# Nanobody mutations against a Pseudomonas DUF6966 protein

The target is a DUF6966 domain-containing protein from an unclassified Pseudomonas, possibly one domain of it: MTKSISISATMIRMSALLRAGNKYEWAERLDQYRADLPHGYDFALSQIIGLYGGMGSLTDIVLYYDDQPLIDENNEFAELRTRLYELCMQH

The starting binder is a nanobody (VHH), numbered sequentially and not by an antibody scheme: EVQLVESGGGLVQPGGSLRLSCAASGFTIDDYLMAWFRQAPGKEREFVAESVDSDSTFYGASVVGRFTMSRDDSKNTVYLQMNSLRAEDTAVYYCAAVNVYSVNVEVDYWGQGTLVTVSS

Structure prediction before any mutation:
């Protein structure tokens, strides 16, 4: 199944952007969920999907450097966030 | 021209070892998630291992503990050390590359594959 490598690559880039925006705990969480993919794909997907709801979720993140929003990085992160959700919800 | 070229496949007895190589040309692997997949006859392509850098390597459940993937970015090459081989490891092994900076994250390059046969 090549879909898992697409999910992994998406999460890798999202983690890099999170670190650039000082969201280190979020980056570590994504890295851990990515590490779980080979050991239980459906369970790992459910955990990733669980990041998308509620207050303080993945959808609330805004990336800053030196108290300024990182415009391009936020646009890229939003696109990747959407792509990751779509990949996880595919059959 | 971009290429991924696998090598090192062959016939091996159960319990034996093989080391596969995948050499990249036409691009540098630094910015890529590199992966190994395999496809046994009549089966779907199965994830084996992936590495985004020397410290981040993940394995499929069927091979963890027996296979080791490594990458040498200075040689533009990734490797798969396969130990304790079993008959179910018989497959064509493929190298794959995915650029991690692309918003549209699809497999960018596939190798041609190298055949591994585990048989007594």
């Amino acid at each position: 199944m090549t879909k898992s490598i697409s999910i992994s690559a998406t999460m890798i880039r999202m983690s890099a952007l999170l670190r650039a925006g000082n969201k280190y705990e979020w980056a570590e969480r994504l890295d851990q969920y990515r590490a779980d993919l080979p050991h239980g794909y459906d369970f790992a997907l459910s955990q990733i999907i669980g990041l998308y709801g509620g207050m303080g979720s993945l959808t609330d993140i805004v990336l800053y450097y030196d108290d300024q929003p990182l415009i391009d990085e936020n646009n890229e992160f939003a696109e990747l966030r959407t792509r990751l959700y779509e990949l996880c919800m595919q059959h | 021209e971009v290429q991924l070229v696998e090598s090192g496949g062959g016939l091996v007895q159960p319990g034996g070892s093989l080391r596969l190589s995948c050499a990249a040309s036409g691009f540098t692997i630094d910015d890529y998630l590199m992966a190994w997949f395999r496809q046994a006859p009549g089966k779907e392509r199965e994830f084996v291992a992936e590495s985004v850098d020397s410290d981040s390597t993940f394995y499929g459940a069927s091979v963890v503990g027996r296979f080791t993937m490594s990458r040498d970015d200075s040689k533009n090459t990734v490797y798969l050390q396969m130990n304790s081989l079993r008959a179910e490891d018989t497959a064509v092994y493929y190298c794959a590359a995915v650029n991690v900076y692309s918003v549209n994250v699809e497999v960018d390059y596939w190798g041609q594959g190298t055949l591994v046969t585990v048989s007594s």

Nothing here was measured, and every structure and effect on binding comes from a structure prediction model.

Trial 1. V98I, in CDR3, is predicted to weaken binding greatly. In the starting design, Val98 rests against Ile5 and Ala9 on a target helix, whereas with isoleucine the model cannot place the binder reliably. The mutation adds just one carbon and keeps the branched, nonpolar character, which suggests that there is little spare room here. The starting design remains the current lead.

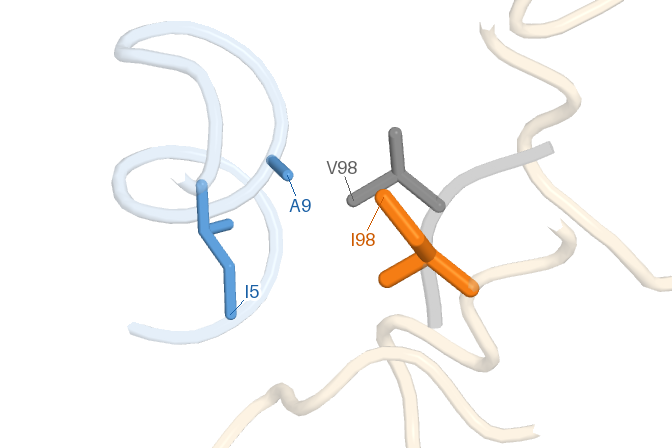
V98I beside target Ile5 and Ala9, with the old side chain in gray, the new one in orange and target residues in blue. Dashes in these pictures mark polar contacts in a single prediction; some don't hold up in repeat predictions, and the text doesn't count them.

Trial 2. L33I, in CDR1, makes the nanobody much less likely to bind, by the model, and is dropped. Leu33 lies across target Ile5, Ser8, Ala9 and Ile12, a mostly nonpolar strip along one helix face. The variant has no dependable binding position. Isoleucine is the same size as leucine but branches closer to the backbone, so shape probably matters as well as hydrophobicity.

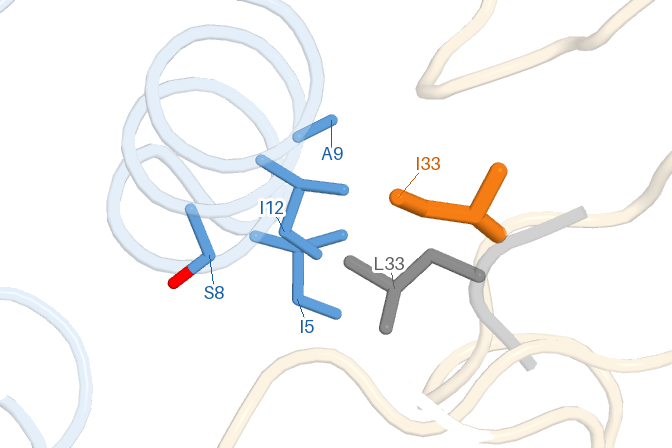
L33I with target Ile5, Ser8, Ala9 and Ile12.

Trial 3. V105P, in CDR3, is predicted to strengthen binding. Val105 makes a backbone hydrogen bond to target Ser6 and touches Ser6, Ala9 and Thr10. Proline keeps the hydrogen bond and the packing on Ala9 and Thr10, while the binder's Glu50 gains a contact with target Ile5. Proline restricts backbone motion, so it may hold the loop in a shape that suits the helix. V105P joins the current lead.

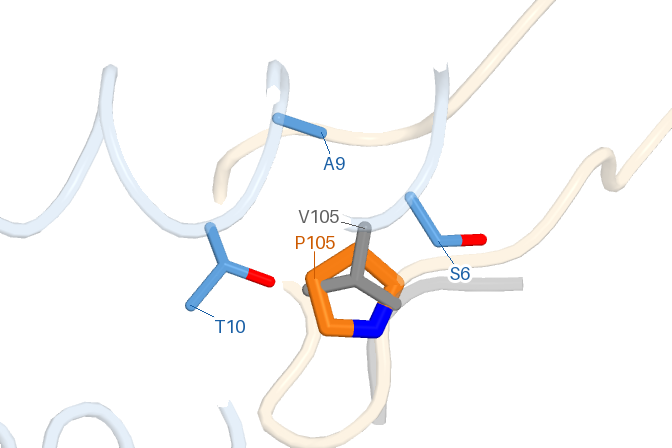
V105P with target Ser6, Ala9 and Thr10.

Trial 4. With E50Q, in CDR2, the nanobody is predicted to bind far more weakly. Glu50 touches target Ile5, hydrogen-bonds to Ser8 and forms a salt bridge with Arg34. Glutamine has nearly the same shape but no charge, and the model no longer settles on a complex. The likely lesson is that Arg34 needs a negative partner here. Glu50 stays.

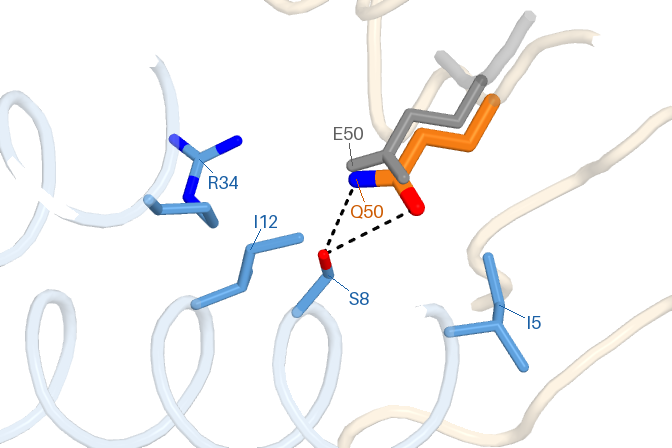
E50Q with target Ile5, Ser8, Ile12 and Arg34.

Trial 5. S56D, also in CDR2, is predicted to be advantageous. Ser56 hydrogen-bonds to target Arg34, and aspartate turns that contact into a salt bridge. The arginine now has two acidic partners on the binder, Glu50 and Asp56, and the added charge attraction plausibly accounts for the gain. The current lead now carries V105P+S56D.

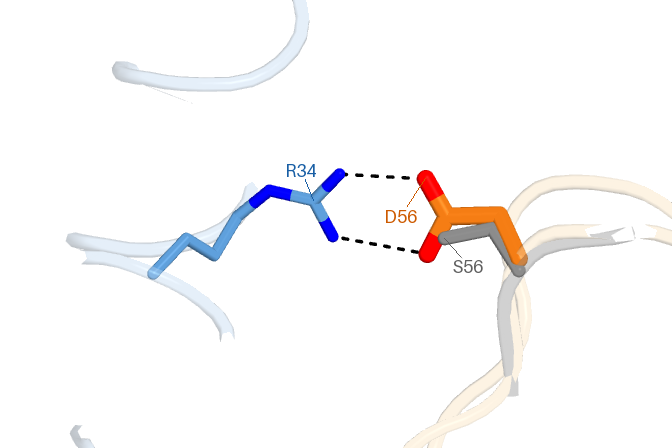
S56D with target Arg34.

Trial 6. P105D is predicted to be severely damaging. The proline's backbone hydrogen bond to target Ser6 and its packing on Ala9 and Thr10 disappear, and the aspartate instead forms a salt bridge with target Arg83. The binder also loses the bridge from Glu50 to Arg34 and the hydrogen bond from Asn104 to Arg83. The new charge appears to draw the nanobody into a different position, at a cost that one new salt bridge does not repay. Pro105 is kept.

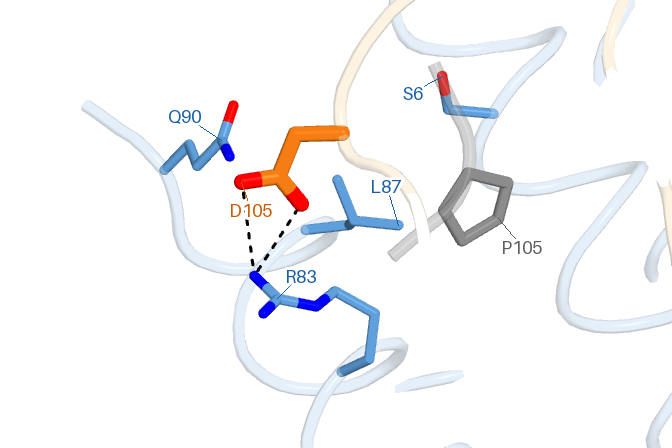
P105D, with the old binder laid onto the new pose, near target Ser6, Arg83, Leu87 and Gln90.

Trial 7. L33F is predicted to weaken binding sharply and is discarded. Where leucine fits against target Ile5, Ser8, Ala9 and Ile12, phenylalanine leaves the placement of the whole binder uncertain. Its rigid ring may be too bulky for the space. Size cannot be the only requirement, however, since isoleucine also fares badly.

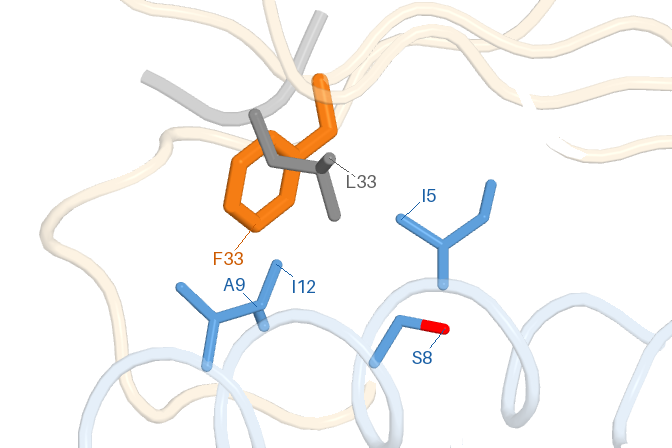
L33F with target Ile5, Ser8, Ala9 and Ile12.

Trial 8. S102W, in CDR3, leaves the nanobody less likely to bind, by the model. Ser102 only grazes target Leu80, and tryptophan finds no consistent partner. Its neighbors shift, with Val100 gaining target Ala9 and Val103 trading Leu80 for Ser6 and Ala9. Pro105 loses its contact with Ala9, and Asn104 its hydrogen bond to Arg83. The large ring seems to disturb the loop while contributing nothing itself, and the current lead keeps serine.

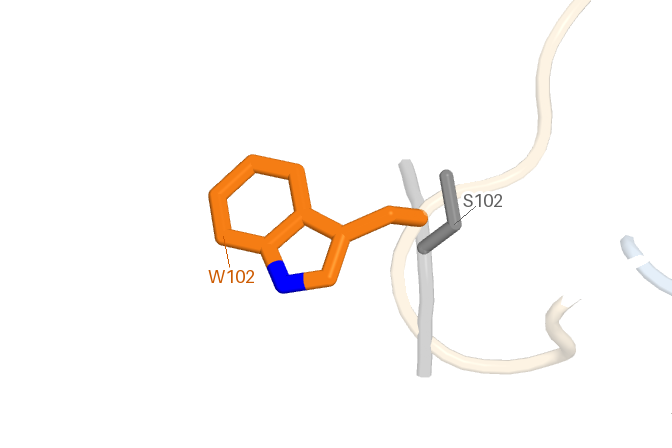
S102W, with no target residue close enough to be drawn.

Trial 9. The L33M variant is predicted to bind much more weakly than the current lead. Methionine is nonpolar and close to leucine in volume, yet no trustworthy complex emerges. An unbranched, flexible chain may not reproduce the way leucine's forked tip sits among target Ile5, Ser8, Ala9 and Ile12. Leu33 is retained.

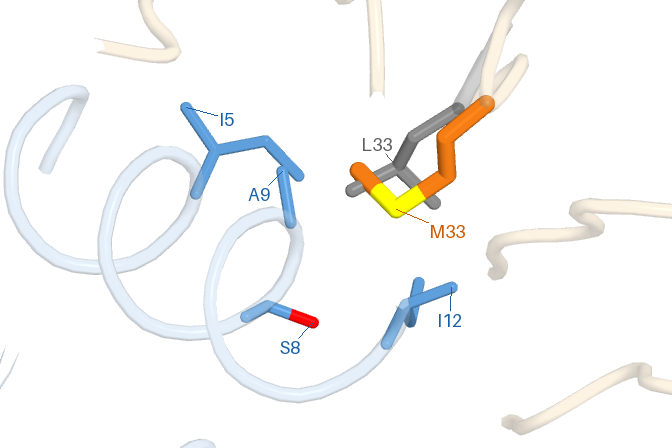
L33M with target Ile5, Ser8, Ala9 and Ile12.

Trial 10. V100E, in CDR3, is predicted to be highly damaging and is not adopted. Val100 leans on target Ile12, and with glutamate the model finds no convincing arrangement of the two proteins. A charged group beside a nonpolar side chain would give up water with little in return, which is a plausible cause.

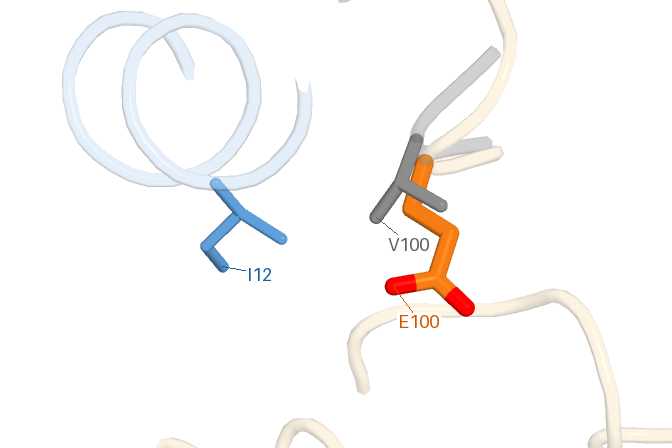
V100E with target Ile12.

Trial 11. By the model, the nanobody is far less likely to bind with L33Q. Glutamine puts a polar amide where leucine covers target Ile5, Ser8, Ala9 and Ile12, and the binder's position becomes unclear. Together with the three nonpolar replacements, this suggests that the site depends on leucine's particular shape as well as its chemistry. The current lead is unchanged.

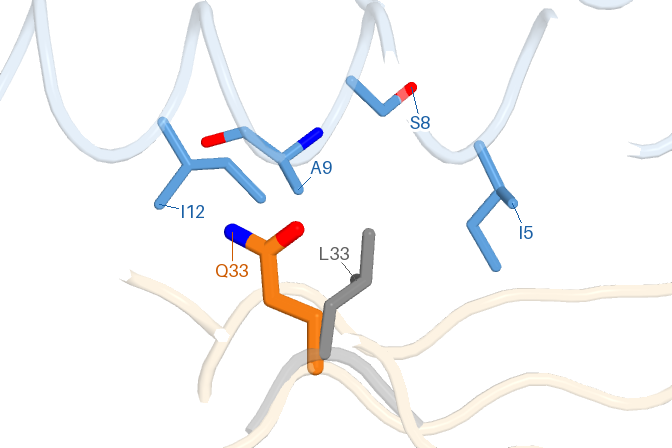
L33Q, laid onto the earlier design's pose, with target Ile5, Ser8, Ala9 and Ile12.

Trial 12. V98L brings a large predicted weakening of binding. Valine's packing on target Ile5 and Ala9 gives way to a complex that the model cannot resolve with confidence. Leucine and isoleucine branch differently, but each is one carbon larger than valine, so crowding is the simplest explanation for both results. Val98 stays.

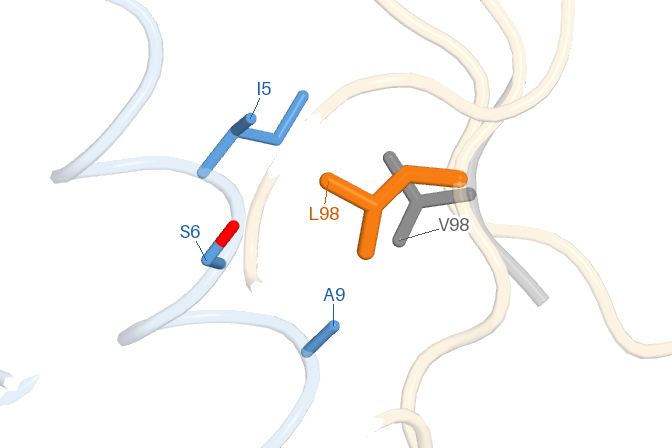
V98L, laid onto the earlier design's pose, with target Ile5, Ser6 and Ala9.

Trial 13. Y59F, in CDR2, is predicted to be tolerated, with essentially no change in binding. Tyrosine and phenylalanine both just brush target Pro38 and His39. The hydroxyl that is removed apparently does little at this edge of the interface. With nothing gained, the current lead keeps Tyr59.

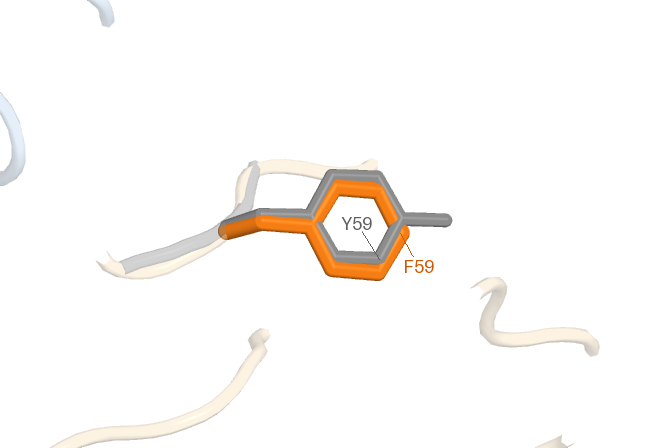
Y59F, with no target residue close enough to be drawn.

Trial 14. S102V is predicted to bind about as tightly as the current lead and is not carried forward. Valine, like serine, makes only glancing contact with target Leu80. The binder's Val100 gains target Ala9 and Val103 moves from Leu80 to Glu79, while Leu33 loses Ser8 and Val98 loses Ala9. These shifts seem to balance out, and the loop evidently accommodates a small side chain better than tryptophan.

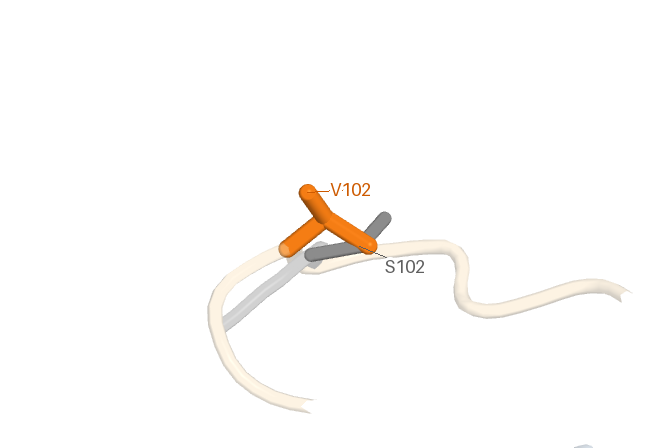
S102V, with no target residue close enough to be drawn.

Trial 15. With F58L, in CDR2, the nanobody is predicted to bind more tightly. Leucine sits against target Arg34 and Ala35 just as phenylalanine does. Elsewhere, the binder's Val100 loses contact with Ile12 and Val103 with Leu80. These contacts do not explain the gain, although a smaller side chain might fit more easily beside the arginine and its salt bridges. The current lead becomes V105P+S56D+F58L.

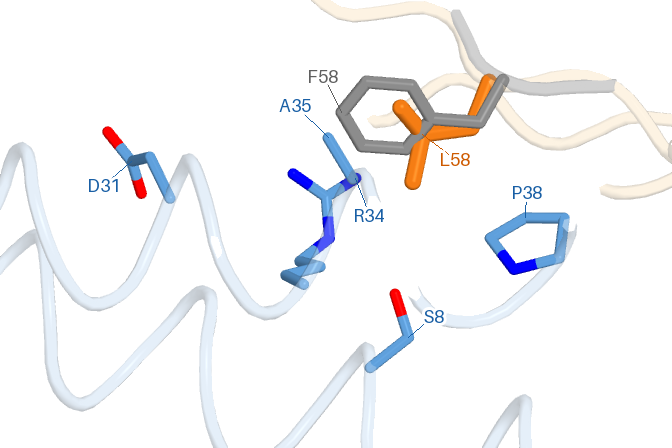
F58L with target Ser8, Asp31, Arg34, Ala35 and Pro38.

Trial 16. Y101P, in CDR3, is predicted to weaken binding. Tyr101 lies against target Arg13, whereas proline scarcely reaches Arg13 or Glu76. The binder's Val100 picks up Ile12 and Arg13, and Val103 picks up Glu76, but this does not compensate. An aromatic ring is a good partner for arginine, so its removal may be the cost, though proline could also distort the loop. Tyr101 is kept.

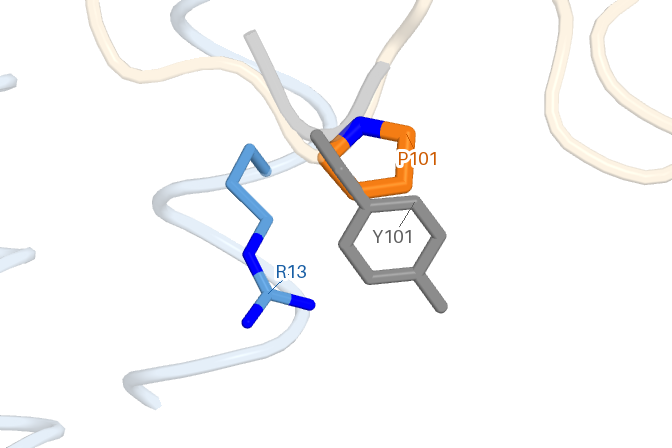
Y101P with target Arg13.

Trial 17. D56Y makes binding less likely, by the model, and is set aside. The salt bridge from Asp56 to target Arg34 is replaced by only a faint contact. Although an aromatic ring can stack on arginine, tyrosine does not do so here. Aspartate outperforms both serine and tyrosine, which points to its charge as the useful feature.

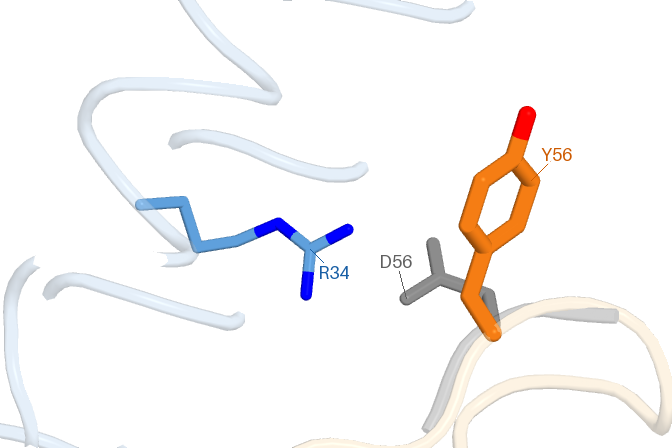
D56Y with target Arg34.

Trial 18. E50W is predicted to be very damaging, so Glu50 remains. Tryptophan removes the carboxylate that engages target Ser8 and Arg34 and introduces a large ring near Ile5, leaving no credible bound arrangement. Bulk may contribute, but glutamine is also strongly disfavored, so loss of the negative charge is the explanation that fits both.

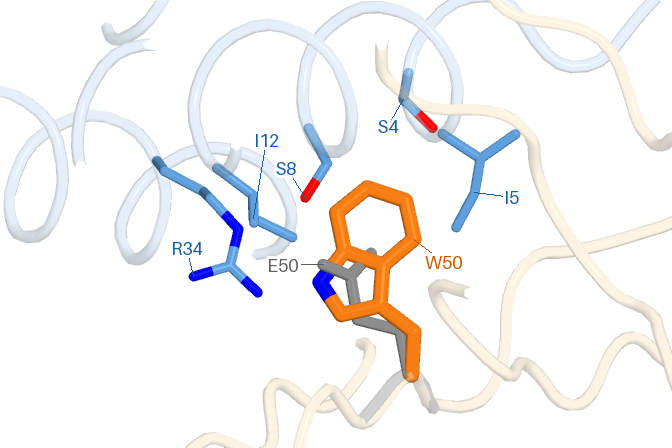
E50W, laid onto the earlier design's pose, with target Ser4, Ile5, Ser8, Ile12 and Arg34.

The best design overall carries S56D+F58L+V105P. It has a confidently modelled interface and is predicted to bind far more tightly than the starting nanobody.

Its sequence is: EVQLVESGGGLVQPGGSLRLSCAASGFTIDDYLMAWFRQAPGKEREFVAESVDSDDTLYGASVVGRFTMSRDDSKNTVYLQMNSLRAEDTAVYYCAAVNVYSVNPEVDYWGQGTLVTVSS

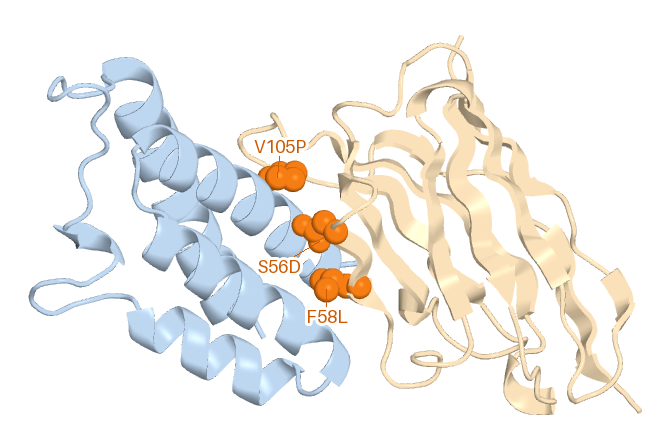
The final complex, with the target in pale blue, the binder in pale orange and the side chains that differ from the start as orange spheres.

The predictions favor a close nonpolar fit over the target helix bearing Ile5, Ser8, Ala9 and Ile12. On the binder this means leucine at 33 and valine at 98, where even conservative replacements are strongly disfavored. Proline is the preferred residue of those tried at 105, touching target Ala9 and keeping a backbone hydrogen bond to Ser6. Binder Val52 adds packing on Ile12, and framework residues Phe37, Phe47 and Trp110 meet target Ile5, Pro38 and Thr2 respectively, though none of these four is tested by mutation.

Around target Arg34, the model favors two acidic side chains, Glu50 and Asp56, with leucine in preference to phenylalanine at 58. Binder Tyr101 covers target Arg13, and Asn104, also untested, hydrogen-bonds to Arg83. Positions 59 and 102 are peripheral and accept modest changes without predicted benefit.

The predictions argue against reshaping binder position 33, enlarging 98, or removing the negative charge at 50 or 56. They also disfavor proline at 101, tryptophan at 102, and acidic residues at 100 or 105. Among these trials, added negative charge helps only where it pairs with target Arg34.